Mutations in an antibody Fv against an ABM domain-containing protein

The target was an ABM domain-containing protein: MILIVVKFPIKPEYADEWPELSREFTEATRAEPGNKWFDWSRSIEDPNTYVLVEAFDDDAAEAHVTAPHFKQAQQELPKYLQRTPDVINTTVDGDSWSELGEFRVD

Starting Fv, numbered sequentially along each chain: VH: EVQLQQSGPELVKPGASVKISCKASGYDDTFYVMHWVKQSHGKSLEWVGYTLSIGGLTGYNQKFKSKATLTLDNSSRTAYMELRSLTSEDSAVYYCVRQSLRAELLGLFYWGQGTTLTVSS VL: DIKMTQSPSSMYASLGERVTITCKASQGDPELSSWFQQKPGKSPKTLIYRLSTLEDGVPSRFSGSGSGQDYSLTISSLEYEDMGIYYCLQLSGLRATFGAGTKLELK

This is the structural model for those sequences.
């Protein structure tokens, strides 16, 4: 699977609104057949930063980067950002989360 | 602005393989498409295929699917096209062509200088 | 597969003439169409992308227009430096299809 992690530095005046501002992009991406997950988390260390964890099937990247909602997000979302987001991406063997057995909960 | 530098001209015998490189310089987006294009002498441009910078996904023109292997090394910003089982019909100029995934720049292509391949016995 | 019909295949025109080159794509979004110029011995150069957007440094005598799958490149007043071969392109997803080219020569 393709794994992508993005740090979104949001302008302080929009940081609390970011879940709503990104909702259309989020919902449309989750509706893609090849999207495995698209998960937002707010950073504890910097509450103006949201971290996005995305995963796609190996053959699904073309559909994602050519989607109308991807184009729309590029046009609409940058005005809420302090700076260009940071990104790391990789291909990972497998297609699901594994359990962290050292922290097993009964 | 991105600049593309291709490897030099190749003169090879029928049945051999060749690997053409295309190195990008300048600041570049993390997400982009590298295309390869064949131009036969006096003929129109033929799209060979692409490599997408995300996940290394490749797509091929069916005509070239058994002829070409496309790869991308993100760490060195270098794309490669390997052509195998060469015949005289493979003699052409080959271009690497970079496409941005930015919505405002869709369809804006940056072209390499071309690599001339001559296949002769 | 997209089928591209570019016309004419070649033409002669005089300096100062208005020149129009056309392309028809079998399918695709017109906003994903482009025009390229290739001078002898050189790589192709983008003139127009996104149907009608002029690339930086391209003279204003060049324009692109279109409706549906029919689009055209117009040179309002031909200059000596405009000699060369012109190609259209249509993207469909990440797949590219080029027109056959139009060789433009001065009378």
């Amino acid at each position: 699977m393709i794994l992508i992690v993005v740090k979104f530095p949001i302008k302080p005046e929009y940081a609390d609104e970011w879940p709503e501002l990104s909702r259309e992009f989020t919902e449309a991406t989750r509706a893609e057949p090849g999207n495995k997950w698209f998960d937002w988390s707010r950073s504890i260390e910097d509450p103006n930063t949201y971290v996005l964890v995305e995963a796609f099937d190996d053959d699904a990247a073309e559909a994602h980067v050519t989607a109308p909602h991807f184009k729309q997000a590029q046009q609409e979302l940058p005005k809420y950002l302090q700076r260009t987001p940071d990104v790391i991406n990789t291909t990972v063997d497998g297609d699901s989360w594994s359990e962290l057995g050292e922290f097993r909960v009964d | 602005e991105v600049q593309l530098q291709q490897s030099g001209p190749e003169l090879v015998k029928p049945g051999a393989s060749v690997k053409i490189s295309c190195k990008a310089s300048g600041y570049d987006d993390t997400f982009y498409v590298m295309h390869w294009v064949k131009q036969s002498h006096g003929k129109s441009l033929e799209w060979v295929g692409y490599t997408l910078s995300i996940g290394g996904l490749t797509g091929y023109n069916q005509k070239f699917k058994s002829k070409a292997t496309l790869t991308l090394d993100n760490s060195s910003r270098t794309a490669y096209m390997e052509l195998r089982s060469l015949t005289s019909e493979d003699s052409a100029v080959y271009y690497c062509v970079r496409q941005s995934l930015r919505a405002e720049l869709l369809g804006l292509f940056y072209w390499g200088q071309g690599t001339t391949l001559t296949v002769s016995s | 597969d997209i089928k591209m019909t570019q016309s004419p295949s070649s033409m002669y025109a005089s300096l100062g003439e208005r020149v129009t080159i056309t392309c028809k794509a079998s399918q695709g979004d017109p906003e994903l169409s482009s025009w390229f110029q290739q001078k002898p011995g050189k790589s192709p150069k983008t003139l127009i992308y996104r149907l009608s957007t002029l690339e930086d440094g391209v003279p204003s005598r060049f324009s692109g227009s279109g409706s549906g799958q029919d689009y055209s490149l117009t040179i309002s007043s031909l200059e000596y430096e405009d000699m060369g071969i012109y190609y259209c392109l249509q993207l469909s997803g990440l797949r590219a299809t080029f027109g056959a080219g139009t060789k433009l020569e001065l009378k």

All structures and outcomes here were computed rather than measured, and real binding may differ.

Design 1. In the variant with heavy F31->M and heavy R102->Y, predicted recognition of the target was far poorer than in the starting design. Heavy F31 in CDR-H1 had grazed target V87 and N89, and heavy R102 in CDR-H3 had grazed target Q74. The variant could not be placed reliably, and losing the ring could not be separated from losing the charge. The starting design remained the incumbent.

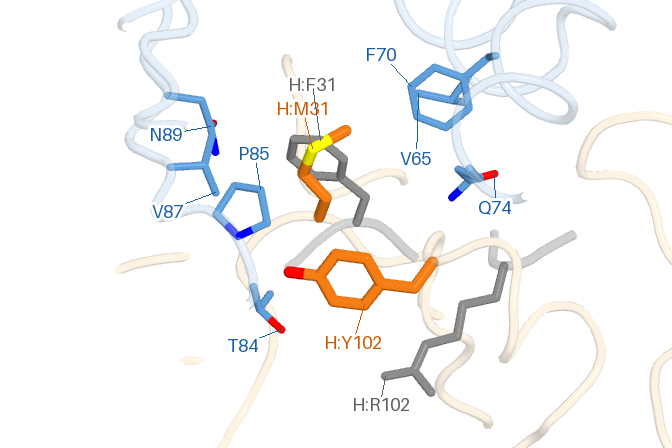
Heavy F31->M and R102->Y near target Q74, V87 and N89, with old side chains gray, new ones orange and target residues blue. In every panel, a dashed line is a polar contact in that particular model; a bond that most other predictions lack is treated as absent in the text.

Design 2. The mutations heavy I54->L and light L94->W sharply reduced modelled target engagement relative to the incumbent. Heavy I54 in CDR-H2 had lightly touched target I2, I4, A61, V65 and N89. Light L94 in CDR-L3 had rested against target E62 and T66, its backbone hydrogen bonding to E62. No dependable pose emerged. Tryptophan may have been too bulky, but this design isolated neither mutation, and the pair was dropped.

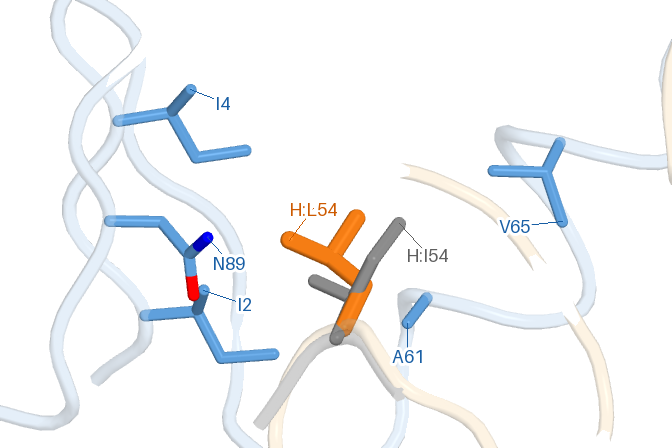
Heavy I54->L beside target I2, I4, A61, V65 and N89.

Design 3. Carrying light E31->D, the predicted complex appeared about as stable as the incumbent. This CDR-L1 position made no consistent target contact with either residue, so shortening the side chain while keeping its charge probably mattered little. The incumbent was retained.

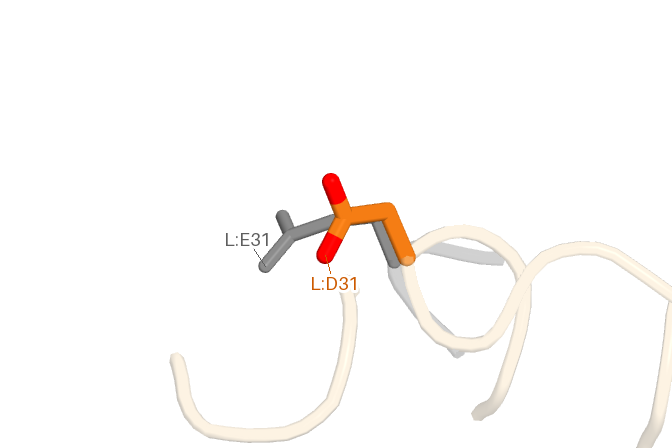
Light E31->D, with no target residue close enough to draw.

Design 4. With heavy I54->T introduced, predicted affinity fell steeply. Isoleucine had loosely met a mostly nonpolar patch including target I2, I4, A61 and V65, while the threonine variant found no reliable placement. A smaller side chain bearing a hydroxyl probably suited that patch poorly. The mutation was discarded.

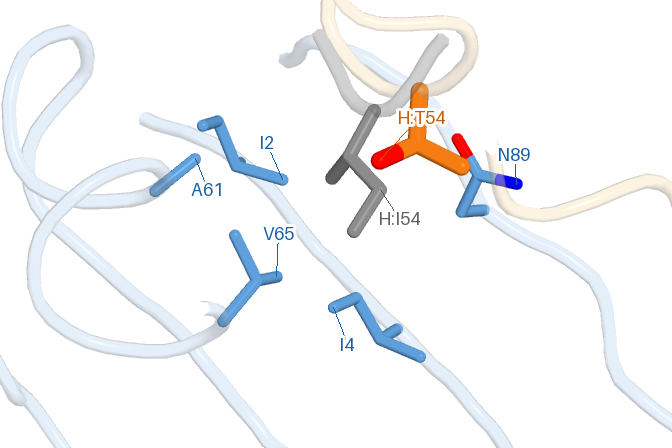
Heavy I54->T laid onto the earlier design's pose, near target I2, I4, A61, V65 and N89.

Design 5. In the heavy R102->K variant, computed recognition was poorer, and the incumbent stood. Arginine had only brushed target Q74, yet with lysine the binding geometry became uncertain. Keeping the positive charge was apparently not enough, though so faint a contact did not explain the loss.

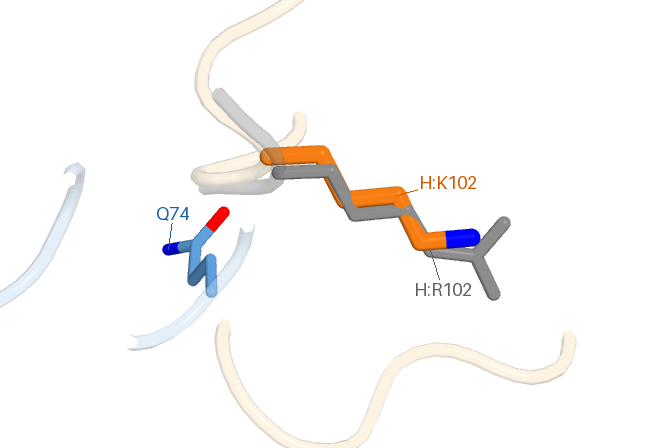
Heavy R102->K next to target Q74.

Design 6. The expected effect of heavy F31->Y, Y50->F and L52->V with light G93->D was a large reduction in engagement. In CDR-H2, heavy Y50 had hydrogen bonded to target E62, and heavy L52 had lain against target A61 and V65. Heavy F31 had grazed the target, as had light G93 at target E62 and T66. Removing the tyrosine hydroxyl or adding an acid near that glutamate could have hurt, but four mutations and no trustworthy pose left the cause open. None was kept.

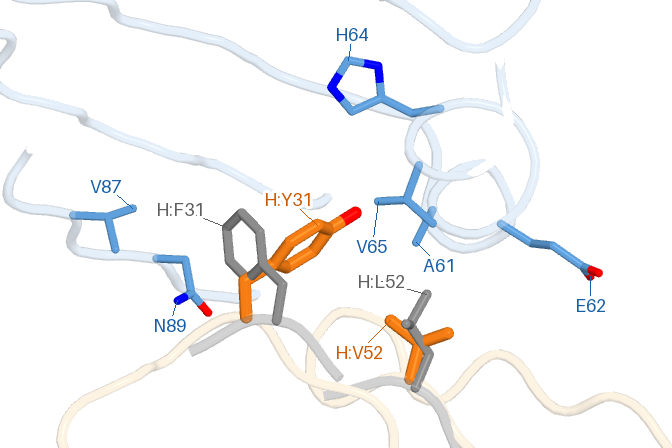
Heavy F31->Y and L52->V with target A61, E62, V65, V87 and N89.

Design 7. Carrying heavy F31->Y, Y50->G, L52->W and L101->V, the modelled complex appeared far less stable than the incumbent. Heavy L101 in CDR-H3 had pressed against target V65 and made a backbone hydrogen bond to target Q74. Heavy L52 had also met target V65, so the set reshaped two of its neighbours while removing the tyrosine that bonded to target E62. The new pose was uncertain, no single mutation could be blamed, and the set was dropped.

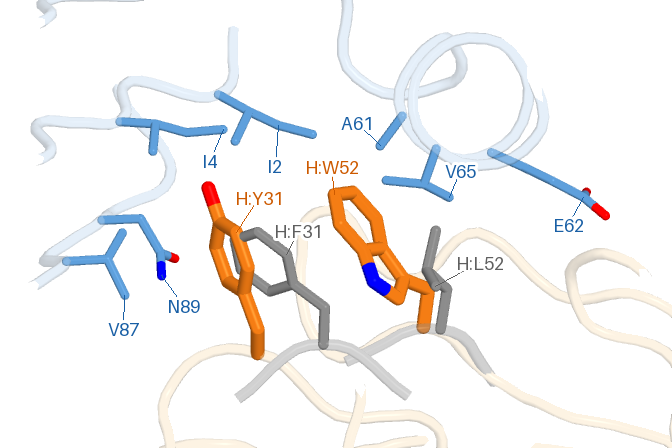
Heavy F31->Y and L52->W with target I2, I4, A61, V65, V87 and N89.

Design 8. With heavy I54->T, G55->A, A103->N and L106->F introduced, computed affinity fell far below the incumbent's. Heavy A103 had nestled against target K71 and Q74, its backbone bonding to Q74. Heavy G55 had skimmed target I2, N89 and T91, and heavy L106 had skimmed target K71. The variant lacked a credible pose and was discarded. Heavy I54->T alone had already caused a large loss, so little could be inferred about the other three.

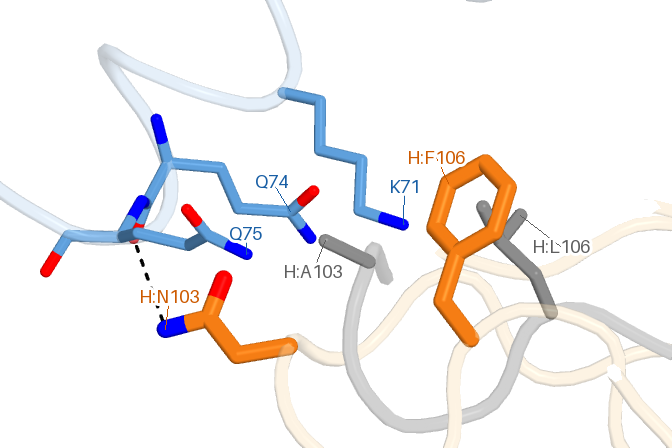
Heavy A103->N and L106->F near target K71, Q74 and Q75.

Design 9. In the light L94->F variant, predicted recognition was far poorer. Leucine's fit against target E62 and T66 gave way to an unresolved pose. Together with the tryptophan in design 2, this suggested that the site had little room for a rigid aromatic ring. Leucine stayed.

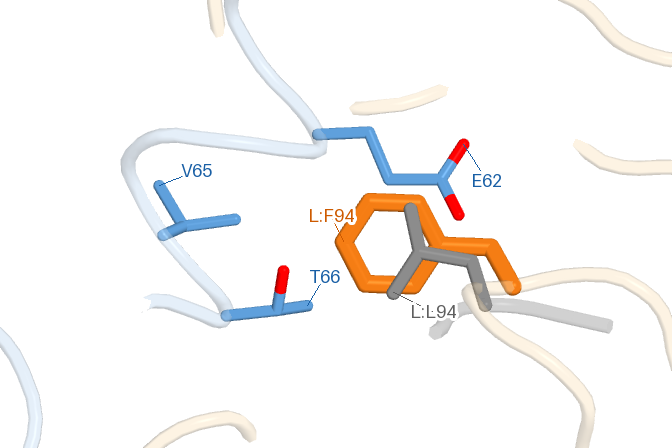
Light L94->F beside target E62, V65 and T66.

Design 10. The mutation light G93->V greatly reduced expected engagement and was not kept. Glycine in CDR-L3 had made only glancing contact with target E62 and T66, and the variant could not be positioned with confidence. Valine is nonpolar and branches close to the backbone, which may have suited neither the loop's shape nor these polar neighbours.

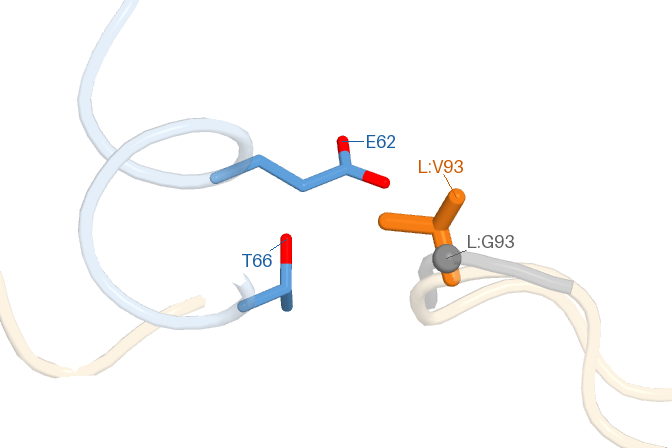
Light G93->V beside target E62 and T66.

Design 11. Carrying heavy L52->M, G55->S and L101->S with light L94->D, the computed complex appeared much less stable than the incumbent. Three leucines that had together covered target A61, E62, V65 and T66 were replaced, along with a lightly contacting glycine, and no reliable pose remained. Lost nonpolar packing and repulsion between aspartate and target E62 were both plausible, though neither was isolated. The incumbent stood.

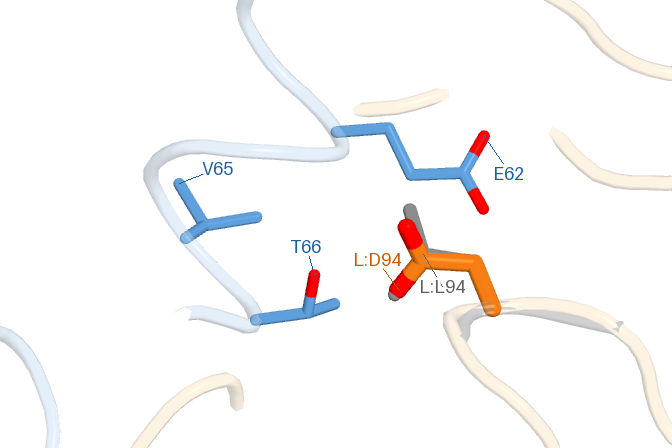
Light L94->D laid onto the earlier design's pose, near target E62, V65 and T66.

Design 12. With heavy L101->Q introduced, modelled affinity fell sharply. The variant's placement was too uncertain to assign contacts. Glutamine could in principle have kept the backbone hydrogen bond to target Q74, so the likelier problem was a polar amide where leucine had met nonpolar target V65. Leucine was retained.

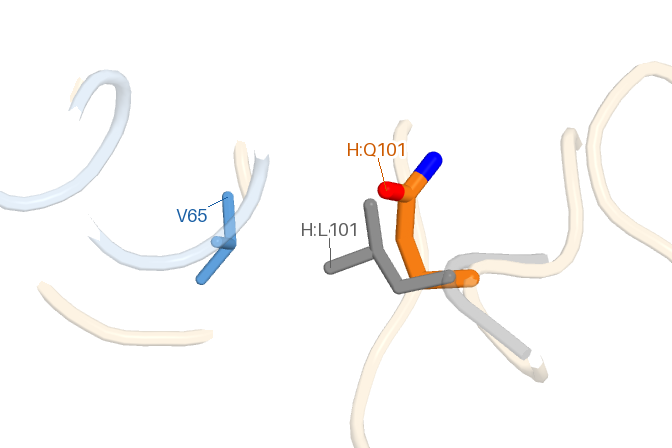
Heavy L101->Q laid onto the earlier design's pose, next to target V65.

Design 13. In the heavy I54->L variant, predicted recognition was better. Where isoleucine had only grazed the surface, leucine settled against target I2, I4, A61 and N89. The two residues are isomers, so moving the branch farther from the backbone probably improved the fit. The result also pointed to light L94->W as the likely liability in design 2. This variant became the incumbent.

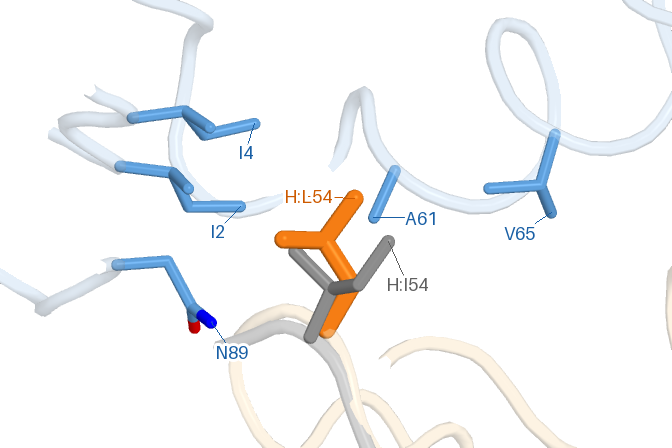
Heavy I54->L among target I2, I4, A61, V65 and N89.

Design 14. The computed effect of light S92->D and G93->K was improved engagement relative to the incumbent. Light position 92 had no consistent target contact before or after, whereas light K93 lay against target E62 and T66, which glycine had scarcely reached. A flexible, positive side chain may have suited this acidic spot in a way valine had not, although no salt bridge was seen and neither mutation was tested alone. Both were carried forward.

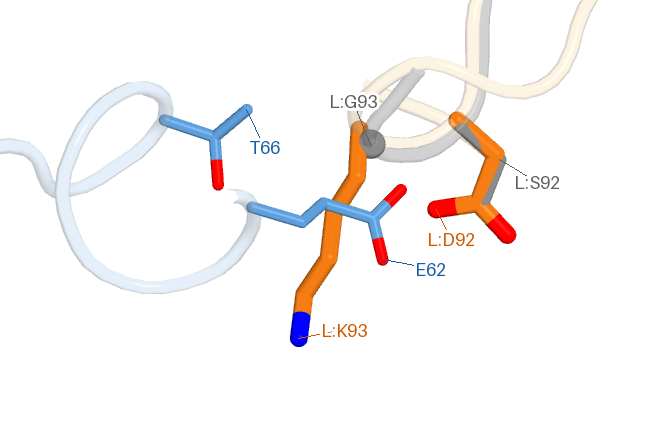
Light G93->K and S92->D with target E62 and T66.

Design 15. Carrying heavy L57->P, the predicted complex appeared less stable than the incumbent. Leucine in CDR-H2 had leaned on target E62, while proline only brushed target A61. The lost packing may have contributed, as may proline's restriction of the loop backbone. The mutation was dropped.

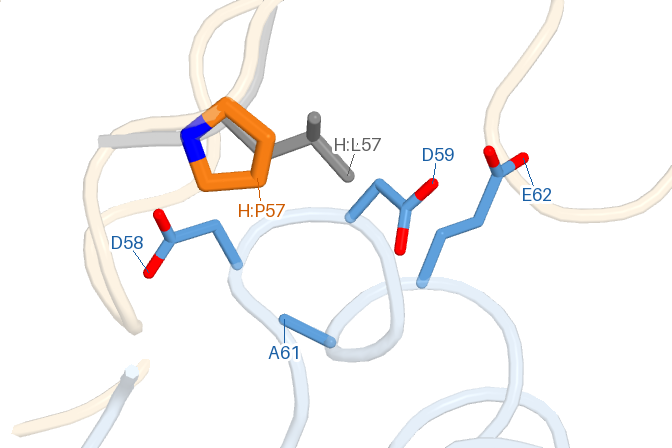
Heavy L57->P near target D58, D59, A61 and E62.

Design 16. With heavy T30->A, L57->S and L106->D and light L51->A introduced, predicted affinity rose. Heavy L106, which by then rested against target K71, became an aspartate that formed a salt bridge with it. Heavy A30 loosened threonine's contact with target V87, and light position 51 in CDR-L2 made no steady contact either way. Heavy S57 gave up target E62 for slight contacts with target I2, D58 and A61, while heavy Y50 gained packing against target E62. The salt bridge was a plausible contributor but was not isolated. Leucine at heavy 57 was dispensable in this setting, hinting that proline's rigidity had mattered in design 15. All four mutations were kept.

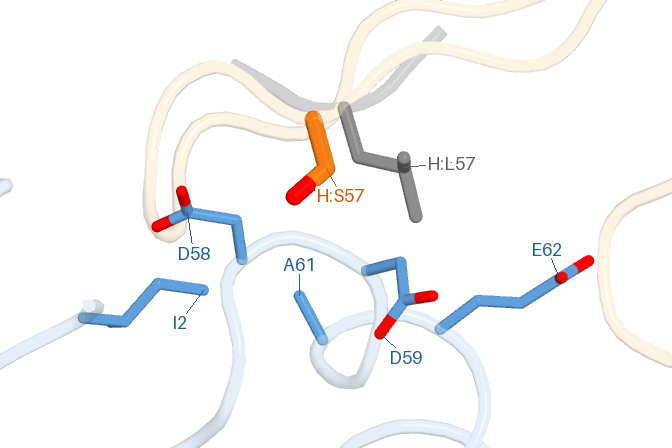
Heavy L57->S near target I2, D58, D59, A61 and E62.

Design 16 was the best overall and was predicted to bind far better than the starting Fv. It carried heavy T30->A, I54->L, L57->S and L106->D, with light L51->A, S92->D and G93->K, and its interface was modelled with confidence.

Final sequence: VH: EVQLQQSGPELVKPGASVKISCKASGYDDAFYVMHWVKQSHGKSLEWVGYTLSLGGSTGYNQKFKSKATLTLDNSSRTAYMELRSLTSEDSAVYYCVRQSLRAELDGLFYWGQGTTLTVSS VL: DIKMTQSPSSMYASLGERVTITCKASQGDPELSSWFQQKPGKSPKTLIYRASTLEDGVPSRFSGSGSGQDYSLTISSLEYEDMGIYYCLQLDKLRATFGAGTKLELK

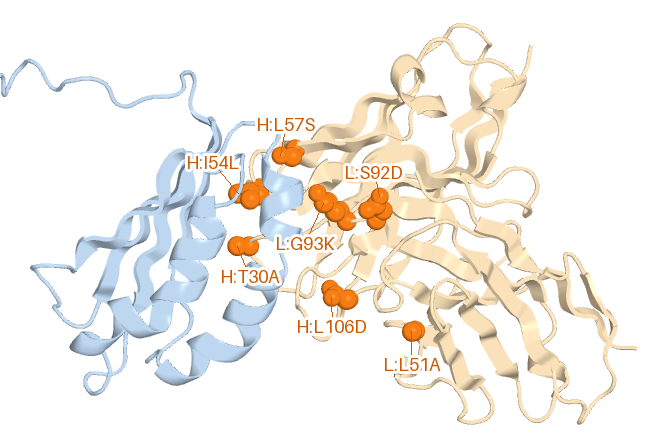
The whole final complex, with the target pale blue, the binder pale orange and side chains that differ from the start as orange spheres.

The predictions favored closely fitting nonpolar side chains over the target's hydrophobic surface. Heavy L54 covered target I2, I4, A61 and N89, heavy F31 met target I4, heavy L52 met target A61 and V65, and heavy L101 also met target V65. Single mutations gave the clearest support to leucine at heavy 54 and 101.

At the polar residues, they favored backbone hydrogen bonds and complementary charge. The backbones of heavy L101 and A103 bonded to target Q74, with the small alanine tucked against target K71 and Q75, and acidic heavy D106 paired with target K71. Heavy Y50, light K93 and light L94 surrounded target E62, with the leucine bonding to it through the backbone and both light residues reaching target T66. The charged residues were supported only as parts of combined mutations.

The changes to avoid, by these predictions, were polar residues at heavy 54 or 101, aromatic rings at light 94, valine at light 93, proline at heavy 57 and lysine in place of heavy R102.